The binder covers a patch of β-strands and adjoining loops on its target, a pyridoxamine 5'-phosphate oxidase family protein from Nocardia. The patch mixes small and hydrophobic residues with aromatic and charged ones. Every structure and outcome described here is computed, and none rests on a binding measurement.

Target sequence: MGARDAAGRRRAENTPAHVSRDLTTTESLRLLAGVRFGRIVYSRYALPTIRPVNHLVDGETIIVHAERAAGLAPERQVVAYEADTLDEDTRRGWCVIVTGTSDRVTDPAEIDRYRGQLCAWLPGPRDHFVRIEPDIITGIEFVDPDDPRLA

Starting binder sequence: MTWEEVDKRFDDARKTIAELKPKAEKLVKEDPGDKYARLLLAQLEFLAYELEEYVKDITDLDELELIAESYKVTLEQVSDLLEEVAEARRQ

Backbone model:
Amino acid sequence: MGARDAAGRRRAENTPAHVSRDLTTTESLRLLAGVRFGRIVYSRYALPTIRPVNHLVDGETIIVHAERAAGLAPERQVVAYEADTLDEDTRRGWCVIVTGTSDRVTDPAEIDRYRGQLCAWLPGPRDHFVRIEPDIITGIEFVDPDDPRLA
Amino acid sequence: MTWEEVDKRFDDARKTIAELKPKAEKLVKEDPGDKYARLLLAQLEFLAYELEEYVKDITDLDELELIAESYKVTLEQVSDLLEEVAEARRQ
């Protein structure tokens, strides 16, 4: 039994407006594959920076267009990658954060494939791609308290 | 801050990396599946490379001072995290 406002409406008793659930690695990678852009976090001179980029998921790796991440070194480095569908109005959606290492894609066949998938409608110079190998994947989804997936 | 003081700070960063890298390598060798140890080692390797190959191209003393401070803070954090990994293994 909850307290009532001036119009007699029942306040929700200790029920959050939304709750979260953890996503598995498989769910997280599938969700990442279903969207076309995210944010890569990397460092220059030990200073953090972030750039929005388009991506694709190839197997369990994340491919991004390196020229969209200004200053990203071709050498292997620790990066983070984030994508989400969080909606300010509904306060629902998911967020996936990957921490891992980046390396330049050097196989010409892979470069040709990724060029067709990531930049098909933008003319430009030759593309360079980076592969992110995930080590830590954190996925979270915000759902209704009544969501049957919470059981 | 002078050029000599900035050079000293980067020398200190090099020394710290040289001290931390073998510790990280040992943790990875002992448990190659430890994702945190692997990521900390990768971070140290990149900081070492960047310090030797990219920092030399910077000519602005104020920018170098900021970068030197960033290296110091980051290496202190890496050191603390490596100790946390090492401590967790003893439990």
């Amino acid at each position: 039994m909850g307290a009532r406002d001036a119009a007699g409406r029942r306040r929700a008793e200790n029920t959050p407006a939304h709750v979260s659930r953890d996503l598995t690695t498989t769910e997280s990678l599938r969700l990442l594959a279903g969207v076309r852009f995210g944010r890569i976090v990397y460092s220059r001179y030990a200073l953090p920076t972030i750039r929005p980029v388009n991506h694709l998921v190839d197997g369990e790796t994340i491919i991004v267009h390196a020229e969209r991440a200004a200053g990203l070194a071709p050498e292997r480095q620790v990066v983070a990658y984030e994508a989400d569908t969080l909606d300010e109005d509904t306060r629902r959606g998911w967020c996936v954060i990957v921490t891992g290492t980046s390396d330049r894609v050097t196989d010409p066949a892979e470069i040709d494939r990724y060029r067709g998938q990531l930049c098909a409608w933008l003319p430009g110079p030759r593309d360079h791609f980076v592969r992110i190998e995930p080590d830590i994947i954190t996925g979270i989804e915000f759902v209704d308290p009544d969501d049957p997936r919470l059981a | 801050m002078t050029w000599e003081e900035v050079d000293k700070r980067f020398d200190d960063a090099r020394k710290t990396i040289a001290e931390l890298k073998p510790k990280a390598e040992k943790l990875v060798k002992e448990d190659p599946g430890d994702k945190y140890a692997r990521l900390l080692l990768a971070q140290l390797e990149f900081l070492a490379y960047e310090l030797e190959e990219y920092v030399k191209d910077i000519t602005d003393l104020d920018e170098l001072e900021l970068i030197a401070e960033s290296y110091k803070v980051t290496l202190e954090q890496v050191s603390d995290l490596l100790e946390e990994v090492a401590e967790a293994r003893r439990q």

The starting design is a helical minibinder of 91 residues that cannot be placed on the target with confidence. Each trial makes substitutions in the best design so far, called the parent, and is compared with it.

In trial 1, binder E50->Q in helix 2 takes computed binding down. The substitution swaps a carboxylate for a neutral amide of similar size. Neither version has a reliable placement on the target, so contacts cannot explain the difference, and E50 is retained.

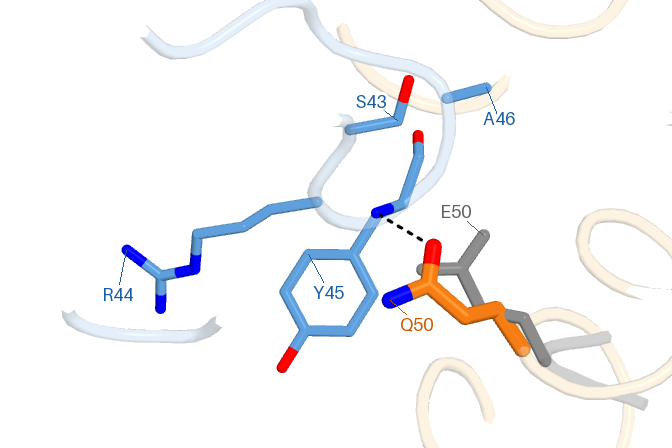
Binder E50->Q near target S43, R44, Y45 and A46, with the old side chain gray, the new one orange and target residues blue, as in all close-ups. Throughout, dashed lines are the polar contacts of just the one model drawn; only those that persist from model to model count as bonds in the text.

Trial 2 introduces S70->A in helix 3, and computed binding goes up. The complex now takes on a defined arrangement, with binder A70 resting against target A46 and L47. Alanine favors helices and lacks the hydroxyl of serine, which probably suits it to these nonpolar neighbors. This variant becomes the parent.

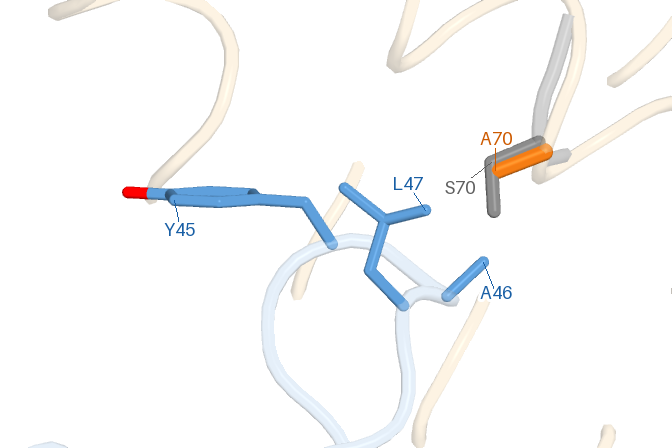
Binder S70->A with target Y45, A46 and L47.

With Y49->R in helix 2, trial 3 leaves computed binding about level. Arginine lies against target E75 as tyrosine does, but forms no salt bridge. Meanwhile, binder F46 loses contact with E75, and binder E53 comes near it, bringing like charges together. These shifts may offset any benefit of the positive charge. The parent keeps Y49.

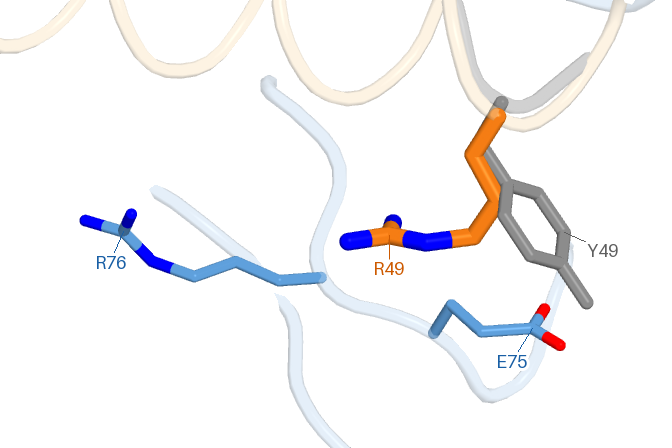
Binder Y49->R with target E75 and R76.

Computed binding goes up with Y54->A, the helix 2 substitution of trial 4. The alanine still touches target Y45 despite its smaller size. Binder V55 loses its contact with Y45, while binder E50 gains one with target R44. Removing the bulky ring plausibly lets the helix settle more comfortably around the target's tyrosine. A54 is carried forward alongside A70.

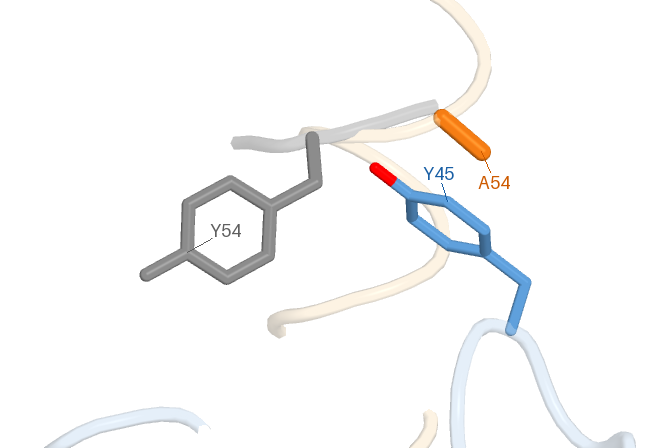
Binder Y54->A beside target Y45, with the old binder laid onto the new pose.

Trial 5 tests I67->A in helix 3, and computed binding goes down. Isoleucine meets target Y45, whereas alanine makes no lasting contact with the target. Binder L47 also parts from target A46, although binder E50 gains a hydrogen bond to the A46 backbone. Position 67 appears to need enough hydrophobic length to reach Y45, and I67 stays.

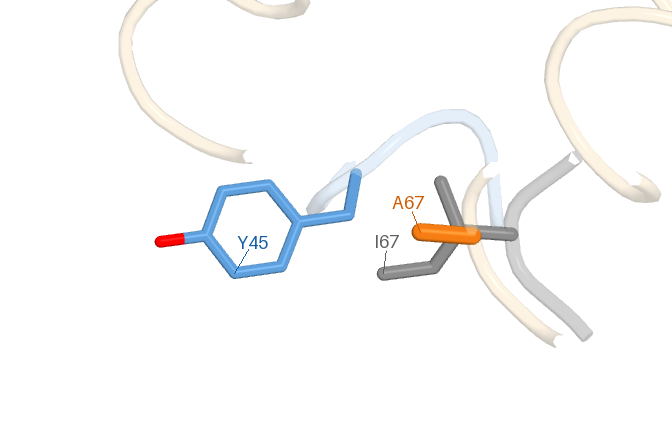
Binder I67->A beside target Y45.

Trial 6 combines L39->E/Y49->F in helix 2; computed binding goes down sharply, and the binder's placement becomes uncertain. In the parent, L39 sits against target V78, G100, D135 and I136, while Y49 both touches and hydrogen-bonds to target E75. Glutamate would put a negative charge on a largely nonpolar spot beside D135, and phenylalanine lacks the hydroxyl for the bond to E75. Either could contribute, and the trial does not separate them. Both are discarded.

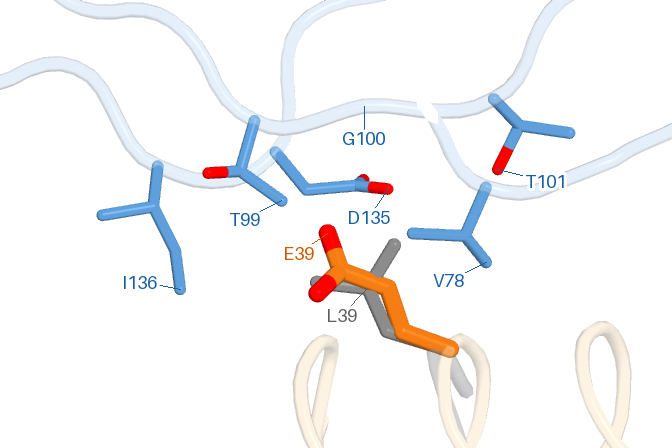
Binder L39->E with target V78, T99, G100, T101, D135 and I136.

For Y49->N in trial 7, computed binding goes down. Asparagine keeps neither the hydrogen bond nor the packing with target E75, and binder F46 loses that residue too. Gains elsewhere do not compensate: binder Q43 touches target V78 and bonds to its backbone, and binder E50 bonds to the backbone of target A46. Since arginine is tolerated in the earlier parent, reach seems to matter more here than polarity alone. Y49 remains.

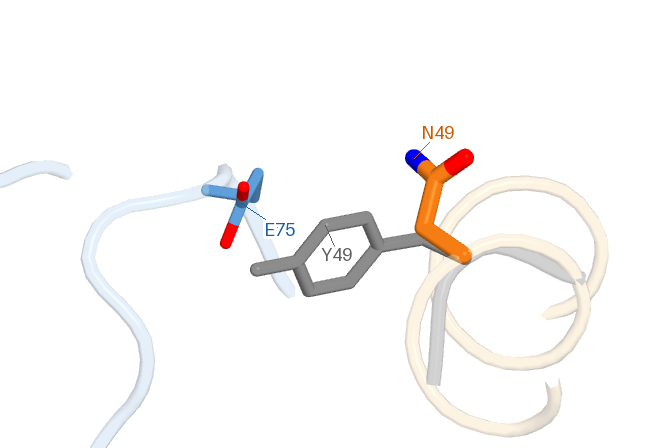
Binder Y49->N beside target E75.

Trial 8 places Y71->P in helix 3, and computed binding goes down steeply. The parent's tyrosine lies against target Y45 and A46, whereas the variant has no dependable docking arrangement. Proline removes the aromatic surface and also lacks the backbone NH needed for helical hydrogen bonding, so lost contact and a distorted helix are both possible causes. The substitution is dropped.

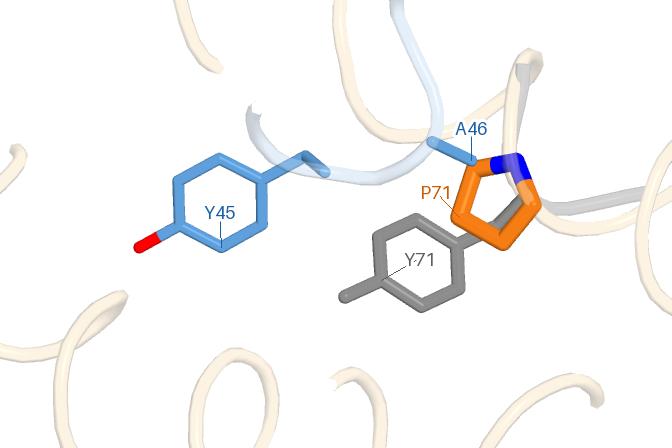
Binder Y71->P with target Y45 and A46.

E50->L, in trial 9, sends computed binding far down. In this parent, E50 contacts target R44 and Y45 and hydrogen-bonds to the Y45 backbone. Leucine's side chain cannot make that bond, and the complex is no longer modelled with confidence. Together with the glutamine result, this suggests a preference for the carboxylate itself, perhaps helped by the positive charge of nearby R44. E50 is kept.

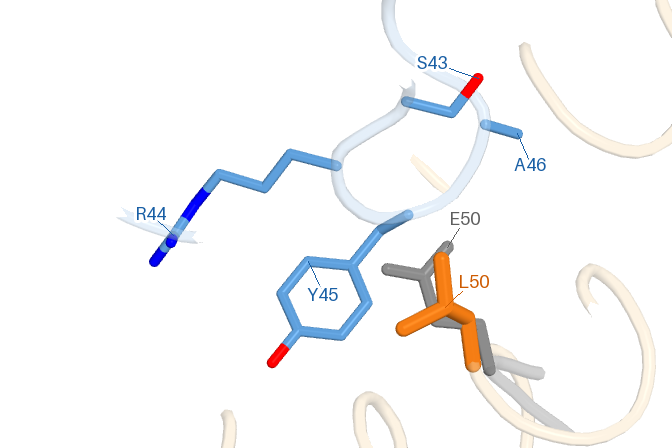
Binder E50->L with target S43, R44, Y45 and A46.

In trial 10, A70->F takes computed binding down by a wide margin. The close fit of alanine against target A46 and L47 gives way to an unresolved placement. Phenylalanine is also nonpolar, so its bulk is the likely problem: the ring may hold helix 3 away from the target. The parent is unchanged.

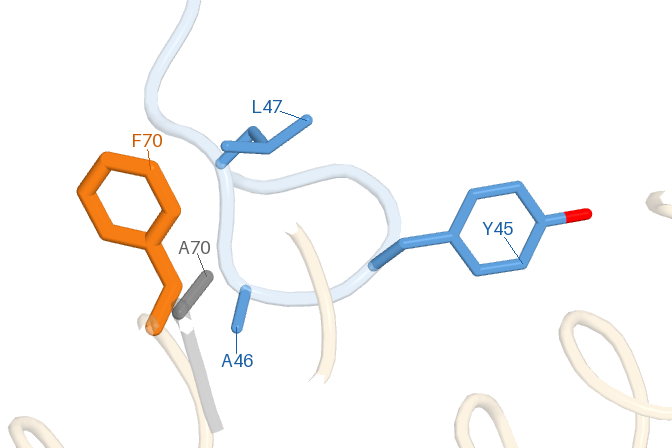
Binder A70->F with target Y45, A46 and L47.

Trial 11 makes A70->Y, and computed binding again goes down sharply. No trustworthy arrangement replaces the alanine's contacts with target A46 and L47, so adding a hydroxyl to the ring offers no rescue. The results for serine, phenylalanine and tyrosine all fit a site that prefers a small, nonpolar side chain. A70 stays.

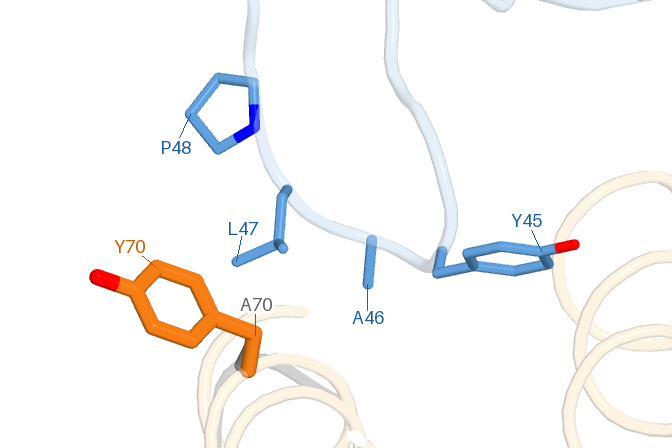
Binder A70->Y with target Y45, A46, L47 and P48.

Computed binding goes down heavily with L66->W in helix 3, tested in trial 12. Leucine touches target L47, but the larger tryptophan finds no stable contact with the target. A new contact between binder K35 and target I136 does not make up the loss. The rigid indole probably cannot fit where leucine does, and L66 is retained.

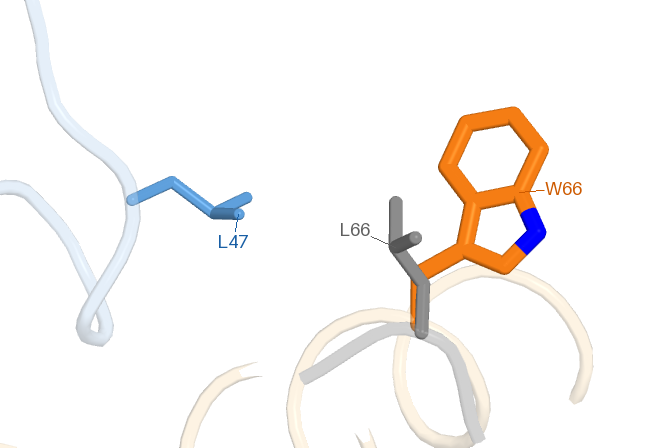
Binder L66->W beside target L47.

Trial 13 introduces A42->V in helix 2, and computed binding goes up. Alanine only grazes target V78 and T101, whereas valine nestles against both and also reaches target R76 and Q77. Its added methyl groups appear to fill space that alanine leaves open over the strands. V42 joins A54 and A70 in the parent.

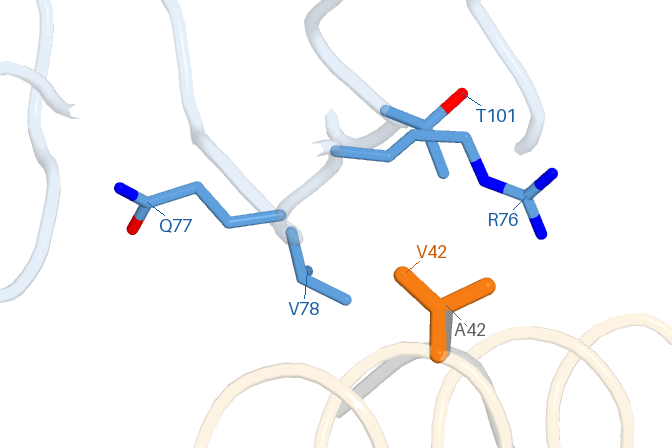
Binder A42->V with target R76, Q77, V78 and T101.

With binder D57->L/V78->H in trial 14, computed binding goes up. D57, in helix 2, has no persistent target contact, and leucine there just brushes target Y45. Binder position 78, in helix 3, makes no regular target contact as either valine or histidine. Elsewhere, binder Q43 gains hydrogen bonds to target S43 and to the backbone of target V78, which it also touches. The benefit may be indirect, through a small shift in how the binder sits, and cannot be assigned to either substitution alone. Both are carried forward.

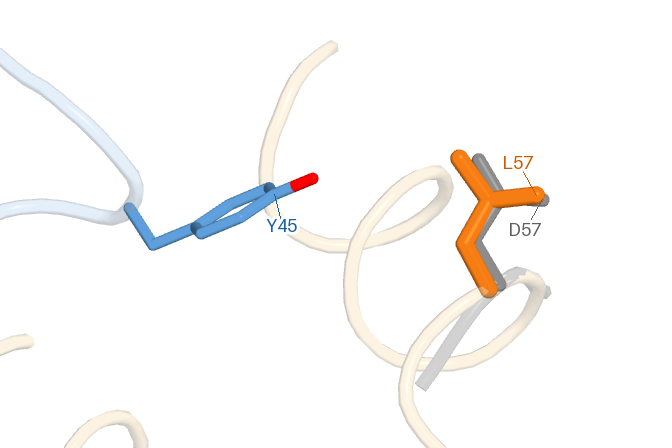
Binder D57->L beside target Y45.

Trial 15 tests E50->Y, and computed binding goes down sharply. Tyrosine touches target Y45, A73 and E75, but gives up glutamate's contact with R44 and its hydrogen bond to the Y45 backbone. Binder F46 trades target A73 for S43, and binder V42 loses target R76 and T101. Even a new salt bridge between binder E63 and target R44 does not compensate. The ring seems to disturb the seating of helix 2, and, like glutamine and leucine, it lacks the carboxylate. E50 is retained.

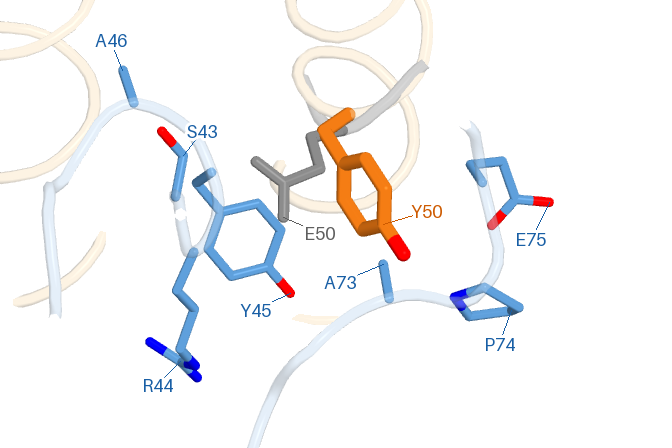
Binder E50->Y with target S43, R44, Y45, A46, A73, P74 and E75.

The best design overall comes from trial 14 and carries A42->V/Y54->A/D57->L/S70->A/V78->H. Its computed binding is far above that of the start, and its interface is predicted with confidence.

Final binder sequence: MTWEEVDKRFDDARKTIAELKPKAEKLVKEDPGDKYARLLLVQLEFLAYELEEAVKLITDLDELELIAEAYKVTLEQHSDLLEEVAEARRQ

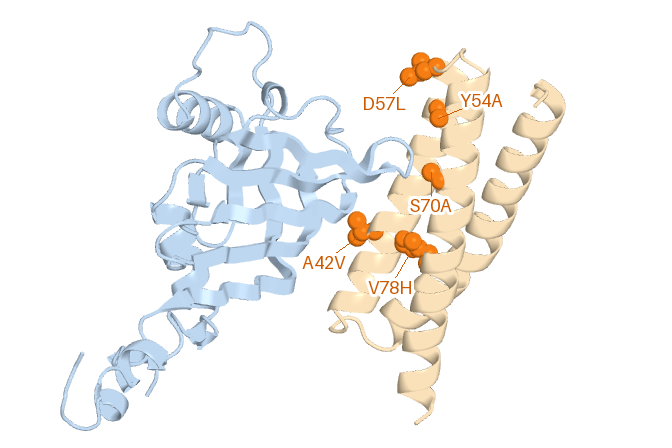
The whole final complex, with the target pale blue, the binder pale orange and the side chains that differ from the start shown as orange spheres.

Against this target, the predictions favor a binder that surrounds the Y45 loop with side chains of well-matched size. Binder A54, I58, I67 and Y71 meet target Y45, while binder L47, A70 and Y71 meet target A46. Positions 54 and 70 favor alanine, position 67 a longer hydrophobic side chain, and position 66 leucine over tryptophan. Over the strands, binder L39 and V42 provide aliphatic cover for target V78 and its neighbors, and binder F46 rests against target A73, E75 and Q77.

Polar contacts complete the modelled interface. The predictions favor glutamate at binder position 50, bonded to the target Y45 backbone, and a side chain at 49 long enough to reach target E75. Binder Q43 bonds to target S43 and the V78 backbone, and binder K35 and R38 engage target D135 through a backbone hydrogen bond and a salt bridge, respectively, though these binder positions are not varied. The predictions disfavor aromatic rings at 54 and 70, tryptophan at 66, proline at 71, short side chains at 49 and 67, the pairing of E39 with F49, and every tested replacement of E50.